# An antibody Fv against a Ralstonia redox protein

Our target is a Ralstonia redox protein, a regulator of disulfide bond formation: MEFQKEIDARGLNCPLPILRTKKALADMQSGEVLKVLATDPGATRDFQAFAKQTGNELLAHSEQDKVFTFYMRRR

Our starting binder is an antibody Fv, with heavy-chain and light-chain variable domains: VH: EVQLVQSGAEVKKPGESLKISCKGSGYTFTMFSIGWVRQMPGKGLEWMGIINTEVSTARYSPSFQGQVTISADKSITTAYLQWSSLKASDTAMYYCARRADSGALDYWGQGTLVTVSS VL: DIVMTQTPLSSPVTLGQPASISCRSSQSLQDLEGYHDLSWLQQRPGQPPRLLIYDGSFRYSGVPDRFSGSGAGTDFTLKISRVEAEDVGVYYCMQSEQSPRTFGGGTKVEIK

In silico complex, binder last:
Amino acid sequence: MEFQKEIDARGLNCPLPILRTKKALADMQSGEVLKVLATDPGATRDFQAFAKQTGNELLAHSEQDKVFTFYMRRR
Amino acid sequence: EVQLVQSGAEVKKPGESLKISCKGSGYTFTMFSIGWVRQMPGKGLEWMGIINTEVSTARYSPSFQGQVTISADKSITTAYLQWSSLKASDTAMYYCARRADSGALDYWGQGTLVTVSS
Amino acid sequence: DIVMTQTPLSSPVTLGQPASISCRSSQSLQDLEGYHDLSWLQQRPGQPPRLLIYDGSFRYSGVPDRFSGSGAGTDFTLKISRVEAEDVGVYYCMQSEQSPRTFGGGTKVEIK
């Protein structure tokens, strides 16, 4: 999936992956896509809740070898 | 070691164009945005805008939108701040700074003094 | 825009004495409990700014432990427990909660 910015949140536990995501999105233009890597087991639930609460769109997510990948569109 | 090295001081006349540079080294340039900060003589700090160094898209403070151009060339790990027509009121120190993951500005260039006078 | 108000404007301090700088924002800077979109910067005479504190209270790498940040919501404080000669300069708070980023007006710390 095409993206304009990537952050690496692997090794970070709740709430840090979401905090880093919120901070990165704050400086991005509306419509830009952020790719996030995470390893926190609760990350999928957290990112889904974050998207619902903030209006940023979770375009896609996947898991491979306990690494989660999220694509978030800046509202 | 992370460094941001800015181009040298400039003395210009009103109406002239200018492009100043900020070269990053010691880190993966495209993983961190670069912001620009103005400091007028004897005054505080003012946020000008920030550039996504991977895709070269900039976001401007409203006060600077349309007044300057922020750009980057990732092939030479360099960000730029550019005026098409300088004014005397553009006389200031200009800093580039790297955006950390926390949102803070963790590394700063040494500054570029721009003097615009007739 | 979020307005950042710093007090005092100037803080003359006897060497070895504490200094305290206040920063107030027009809107909450809280991201999560214990995490705030507020940084403290130091600008020594003739030098670029330098990061001291991020997220309201976290000391940046290499910053002496005499510097501490505290506060929550809209009210933040930078403290220098024992002012040294090298601490002379102007201190700025900066918010990054909302675009555009904004700075406080600065507090000059000087030795009297």

The site centres on a target helix carrying hydrophobic Leu16 and Leu19, positive Arg20, Lys22 and Lys23, and negative Asp27. Around it lie Pro15, Gln29, Glu32 and the N-terminal stretch from Phe3 to Asp8. We number each chain sequentially, without an antibody numbering scheme. All structures and binding effects here are model predictions, so experiments might show something different.

We compare each candidate with the current lead, which at first is the starting design.

## The loops facing the helix

Carrying heavy-chain Ser102Lys and light-chain Asp37Phe, our first candidate is predicted to be a weaker binder than the current lead. In the lead, the serine makes a backbone hydrogen bond to target Lys23, and the aspartate forms salt bridges with target Lys22 and Lys23. The candidate cannot be placed reliably, but adding a positive charge and removing a negative one plausibly suits these lysines poorly.

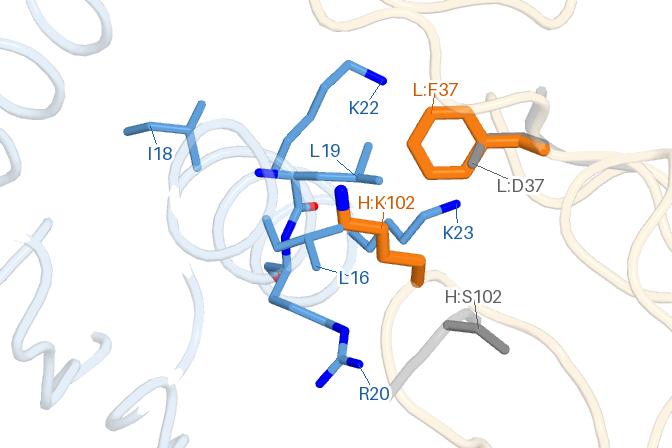
Light-chain Asp37Phe and heavy-chain Ser102Lys are laid onto the earlier pose, with old side chains gray, new ones orange, and target residues, including Lys22 and Lys23, blue. These views use one predicted model apiece and draw its polar contacts as dashes; the text goes by what most predictions agree on, which may be fewer bonds.

The variant with heavy-chain Ser102Trp and light-chain Asp31Tyr shows far poorer predicted binding. Light-chain Asp31 normally rests against target Leu19 and pairs with Lys22 and Lys23. With no dependable pose, we can only suspect the lost charge, the bulk of the new rings, or both.

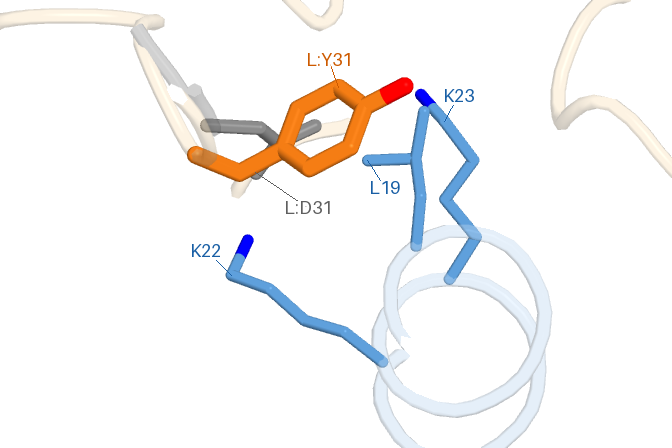
Light-chain Asp31Tyr is overlaid on the earlier pose beside target Leu19, Lys22 and Lys23.

Provided heavy-chain Arg99Lys and Asp101Arg are present, the binder's hold is expected to loosen greatly. In the lead, Arg99 pairs with target Asp27, and Asp101 with target Arg20. The new arrangement is uncertain. Facing one arginine with another looks costly, though we cannot separate the edits.

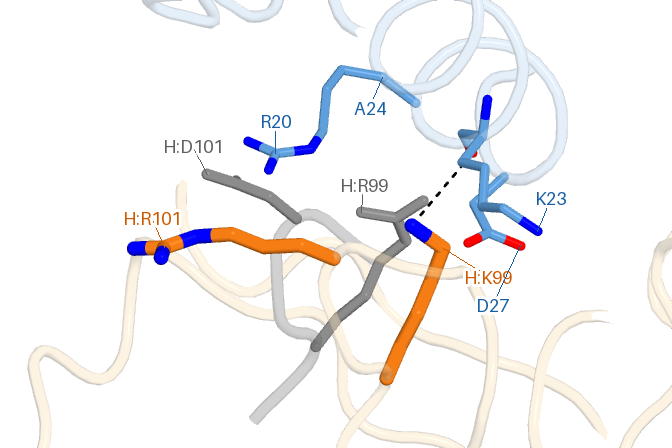
Heavy-chain Arg99Lys and Asp101Arg appear with target Arg20, Lys23 and Asp27.

Under light-chain Asp31Tyr and Arg101Glu, the modelled interface becomes weaker. We again give up an acid facing the target's lysines, and we also reverse the charge that pairs with target Asp27. No trustworthy pose emerges, so charge mismatch remains an inference.

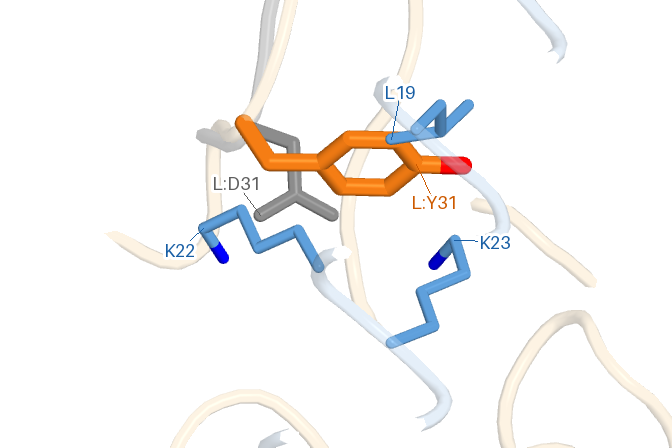
Light-chain Asp31Tyr from this candidate is set on the earlier pose near target Leu19, Lys22 and Lys23.

Carrying heavy-chain Gly103Arg, the binder is predicted to be much weaker than the current lead. The glycine only grazes target Lys23. We have no firm placement for the arginine, but a long, positive side chain may find both crowding and repulsion there.

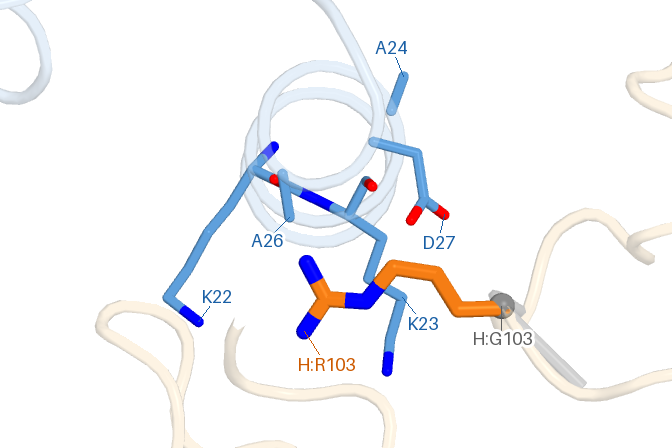
Heavy-chain Gly103Arg is superimposed on the earlier pose near target Lys22, Lys23 and Asp27.

The heavy-chain Arg99Ile variant shows far poorer computed binding. Isoleucine can reproduce neither the arginine's salt bridge to target Asp27 nor its hydrogen bond to the backbone of target Lys23. The candidate has no settled pose, suggesting that the starting design relies on those links.

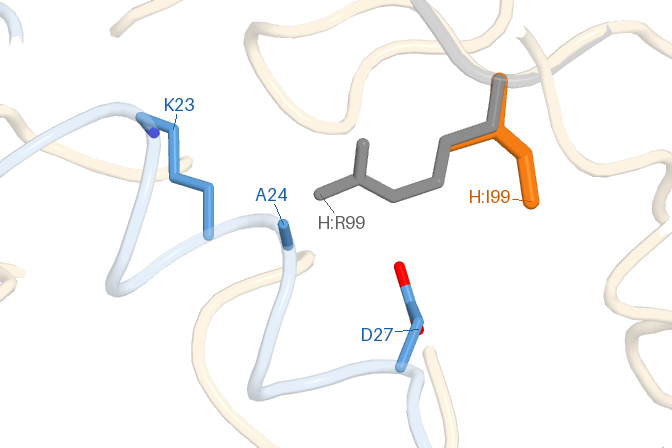
Heavy-chain Arg99Ile is laid onto the earlier pose beside target Lys23, Ala24 and Asp27.

## CDR-H2 and the N-terminal strand

With heavy-chain Glu54Lys and Val55Ile present, the binder's hold is expected to tighten greatly. The glutamate hardly reaches target Gln4, whereas the lysine lies against both Phe3 and Gln4, perhaps using the hydrocarbon part of its long side chain. The isoleucine keeps the valine's contact with Gln4.

Some contacts disappear, including hydrogen bonds from heavy-chain Met31 to target Lys5 and from heavy-chain Thr57 to target Glu32. Light-chain Asp31 gains a backbone hydrogen bond to target Lys22, and heavy-chain Arg99 now sits near the like charge of target Lys5. We carry both edits forward in the current lead.

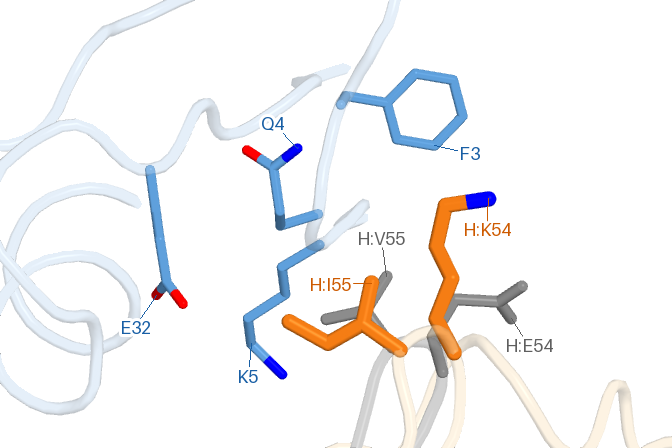
Heavy-chain Glu54Lys and Val55Ile appear with target Phe3, Gln4, Lys5 and Glu32.

Under heavy-chain Lys54Gln, the predicted interface becomes much weaker. Like the original glutamate, glutamine only brushes target Gln4 and misses Phe3. This single edit tells us that the lysine matters in its own right, probably through that packing.

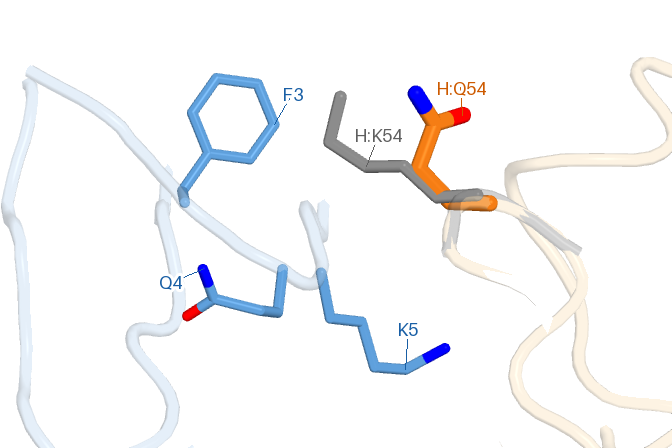
Heavy-chain Lys54Gln is shown beside target Phe3, Gln4 and Lys5.

## The helix and its flanks

Carrying heavy-chain Ser102Lys alone, the binder is predicted to be far weaker than the current lead. The serine's backbone hydrogen bond places it right by target Lys23, with Arg20 nearby. The candidate's pose is unresolved, but lysine may be both too large and too positive for this spot.

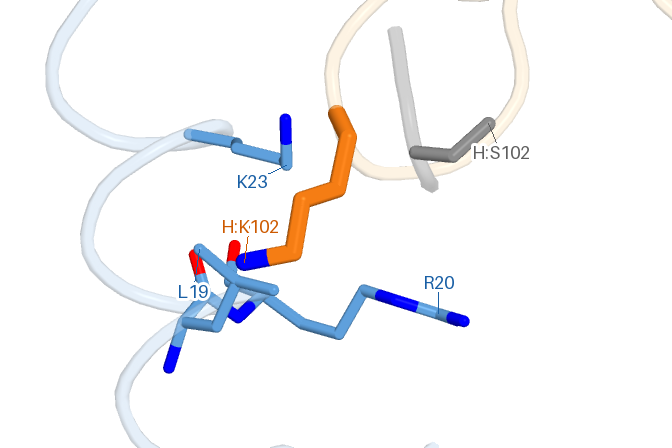
Heavy-chain Ser102Lys is overlaid on the earlier pose near target Leu19, Arg20 and Lys23.

The variant with heavy-chain Ile55Val and light-chain Tyr35Arg shows much poorer modelled binding. Valine still touches target Gln4, and arginine, like the tyrosine, lies against target Leu16 and Leu19. However, it brings positive charge close to target Arg20. That repulsion or the smaller valine could outweigh the hydrogen bonds gained elsewhere, to target Gln29 and Glu32.

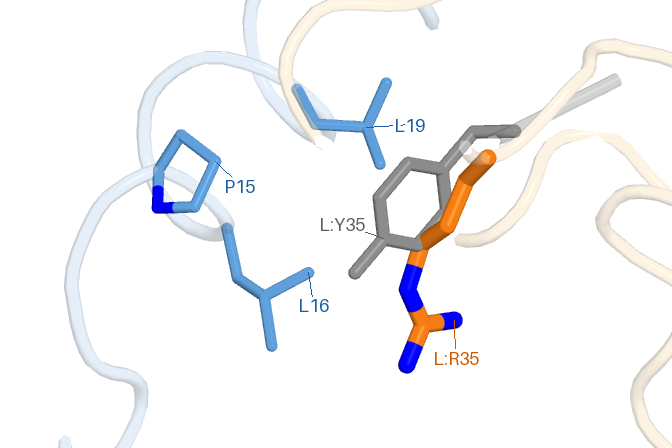
Light-chain Tyr35Arg appears with target Pro15, Leu16 and Leu19.

Provided heavy-chain Arg59Tyr is present, we expect the binder's hold to loosen. In the current lead, the arginine donates a hydrogen bond to the backbone of target Asp27. Tyrosine instead leans on target Gln29, which seems an insufficient replacement.

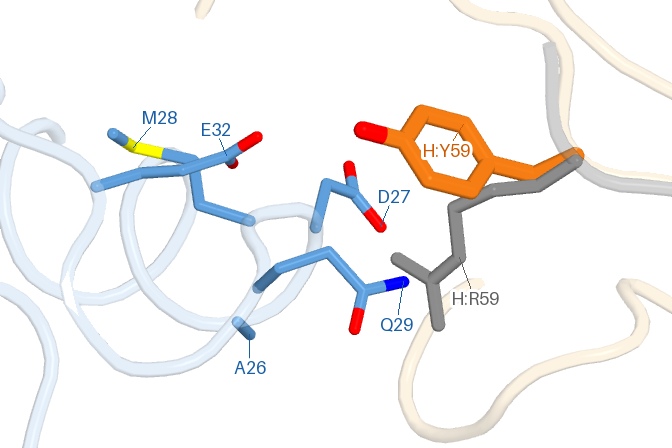
Heavy-chain Arg59Tyr is shown with target Asp27, Met28 and Gln29.

Under light-chain Asp37Arg, the computed interface becomes far weaker. The aspartate forms a salt bridge with target Lys23. Reversing its charge presumably turns attraction into repulsion, although there is no reliable pose to inspect.

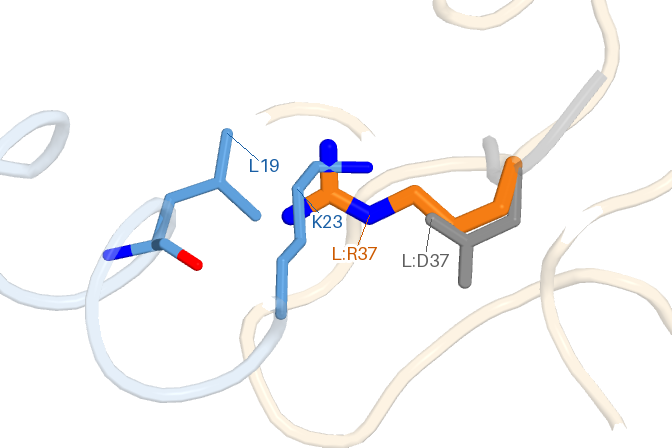
Light-chain Asp37Arg is superimposed on the earlier pose beside target Leu19 and Lys23.

Carrying heavy-chain Thr57Arg, the binder is predicted to be stronger than the current lead. The threonine has no lasting contact in that lead. Arginine lies along target Gln29 and forms a salt bridge with target Glu32, so its length and charge both appear useful on this acidic flank. This candidate becomes the current lead.

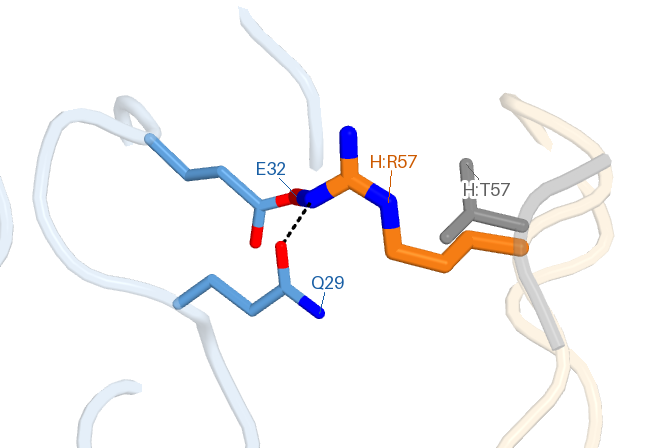
Heavy-chain Thr57Arg appears beside target Gln29 and Glu32.

The variant with heavy-chain Ser102Tyr and light-chain Asp55Trp shows far poorer predicted binding. Target Lys23 loses both the serine's backbone hydrogen bond and the aspartate's salt bridge. The tryptophan reaches target Leu16 and Leu19, but the tyrosine only skims the helix, and light-chain Asp31 loses its polar links to target Lys22. The added hydrophobic contact apparently cannot repay those losses.

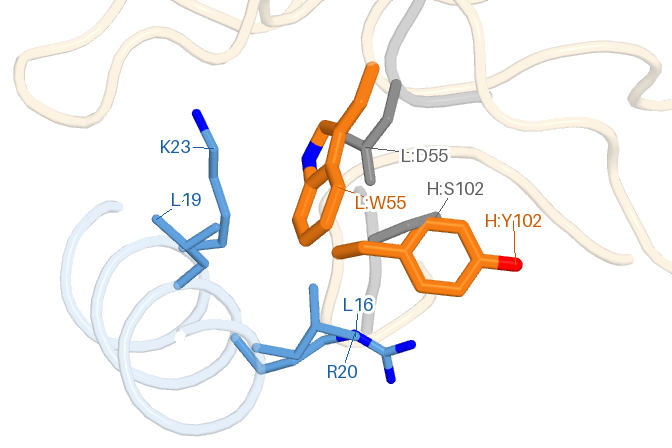
Light-chain Asp55Trp and heavy-chain Ser102Tyr are shown with target Leu16, Leu19, Arg20 and Lys23.

With heavy-chain Asn52His present, the binder's hold is expected to loosen. Histidine keeps the hydrogen bond to the backbone of target Gln4 and adds contact with Lys5, so the local contacts do not explain the result. Farther away, light-chain Asp31 loses its backbone hydrogen bond to target Lys22, which may contribute.

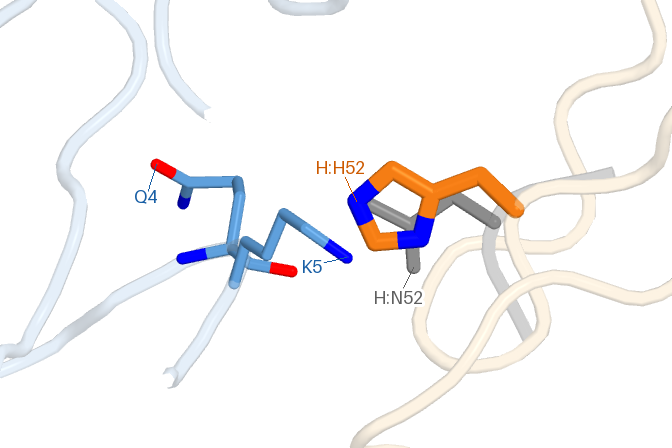
Heavy-chain Asn52His appears beside target Gln4 and Lys5.

Under heavy-chain Ser102Trp and light-chain Leu32Tyr, the modelled interface becomes much weaker. Tryptophan retains the backbone hydrogen bond to target Lys23 and meets Arg20, while tyrosine covers target Pro15 and Leu19 as the leucine does. Yet light-chain Asp31 loses its contact with target Leu19 and its backbone bond to Lys22. Either larger ring might be disturbing the surrounding fit.

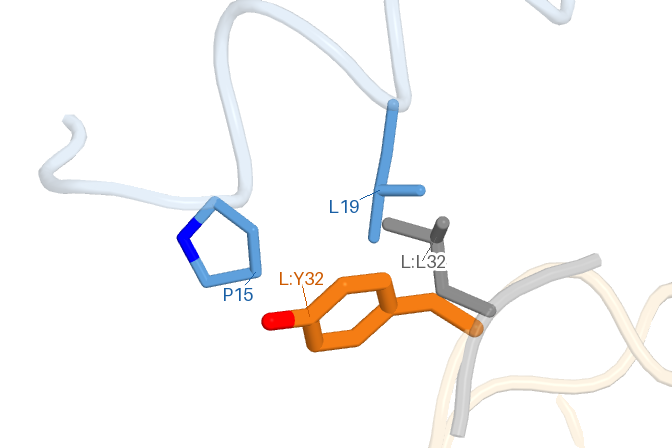
Light-chain Leu32Tyr is shown with target Pro15 and Leu19.

## CDR-H3 opposite target Asp27

Carrying heavy-chain Arg99Asp, the binder is predicted to be far weaker than the current lead. The salt bridge with target Asp27 gives way to an acid facing an acid, and the hydrogen bond to the backbone of target Lys23 goes. Light-chain Asp31 also loses its salt bridges, suggesting that the repulsion unsettles the wider interface.

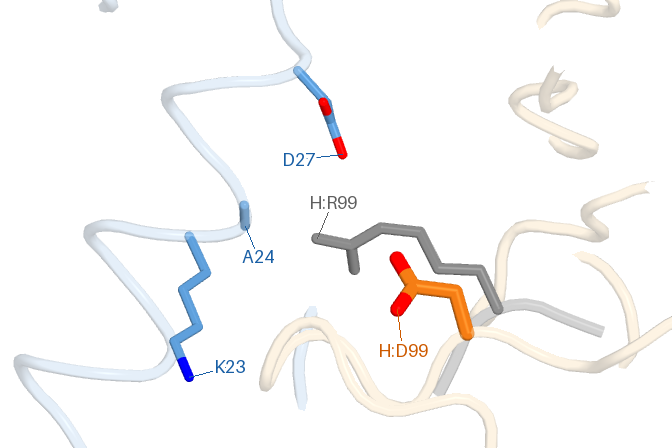
Heavy-chain Arg99Asp appears with target Lys23, Ala24 and Asp27.

The heavy-chain Arg99Ile variant, made now from the current lead, shows better predicted binding. Isoleucine scarcely meets target Asp27 and gives up the arginine's polar bonds, but it also removes a positive charge near target Lys5. Heavy-chain Met31, Ile50 and Arg59 regain contacts with target Lys5, Asp27 and Met28, respectively.

Remember that this same edit fares far worse in the starting design. A reasonable reading is that the CDR-H2 edits supply enough anchoring to spare the arginine, while its closeness to target Lys5 now carries a cost. We keep the isoleucine.

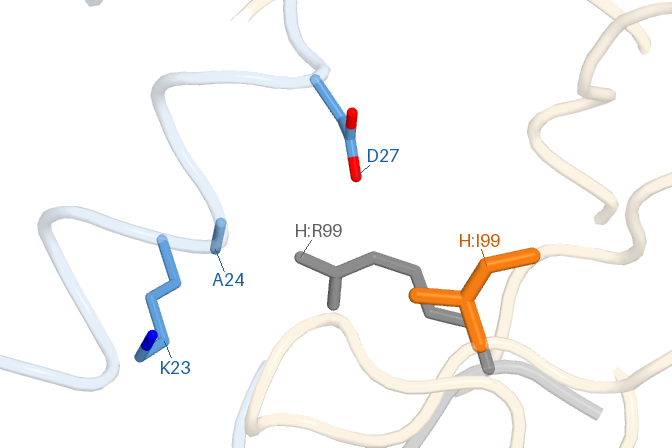
Heavy-chain Arg99Ile is shown beside target Lys23, Ala24 and Asp27.

## The whole interface

Our best design overall carries heavy-chain Glu54Lys, Val55Ile, Thr57Arg and Arg99Ile. It is predicted to bind far better than the start, and its interface is modelled with confidence.

Here is its sequence: VH: EVQLVQSGAEVKKPGESLKISCKGSGYTFTMFSIGWVRQMPGKGLEWMGIINTKISRARYSPSFQGQVTISADKSITTAYLQWSSLKASDTAMYYCARIADSGALDYWGQGTLVTVSS VL: DIVMTQTPLSSPVTLGQPASISCRSSQSLQDLEGYHDLSWLQQRPGQPPRLLIYDGSFRYSGVPDRFSGSGAGTDFTLKISRVEAEDVGVYYCMQSEQSPRTFGGGTKVEIK

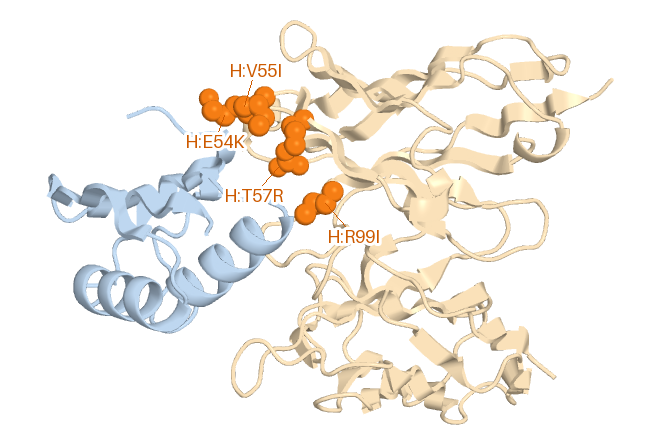
The final complex has the target in pale blue and the binder in pale orange, with side chains that differ from the start as orange spheres.

So what does this target want? Along the helix, the predictions favor complementary charge: light-chain Asp31, Asp37 and Asp55 around target Lys22 and Lys23, heavy-chain Asp101 opposite target Arg20, and light-chain Arg101 opposite target Asp27. Light-chain Leu32 and Tyr35 cover the hydrophobic patch of target Pro15, Leu16 and Leu19. Of these binder positions, only Asp37 is tested alone, so the others are less certain.

On the flanks, the predictions favor long, positive heavy-chain side chains: Lys54 against target Phe3 and Gln4, Arg57 reaching target Glu32, and Arg59 bonding to the target backbone. Heavy-chain Asn52 is preferred to histidine, while the separate value of Ile55 remains open.

They disfavor bulky or positive replacements for heavy-chain Ser102 and Gly103, added positive charge facing the helix's basic residues, and acids facing target Asp27. At heavy-chain position 99, they favor arginine in the starting design and isoleucine once the CDR-H2 edits are in place, so an edit is worth judging again when its surroundings change.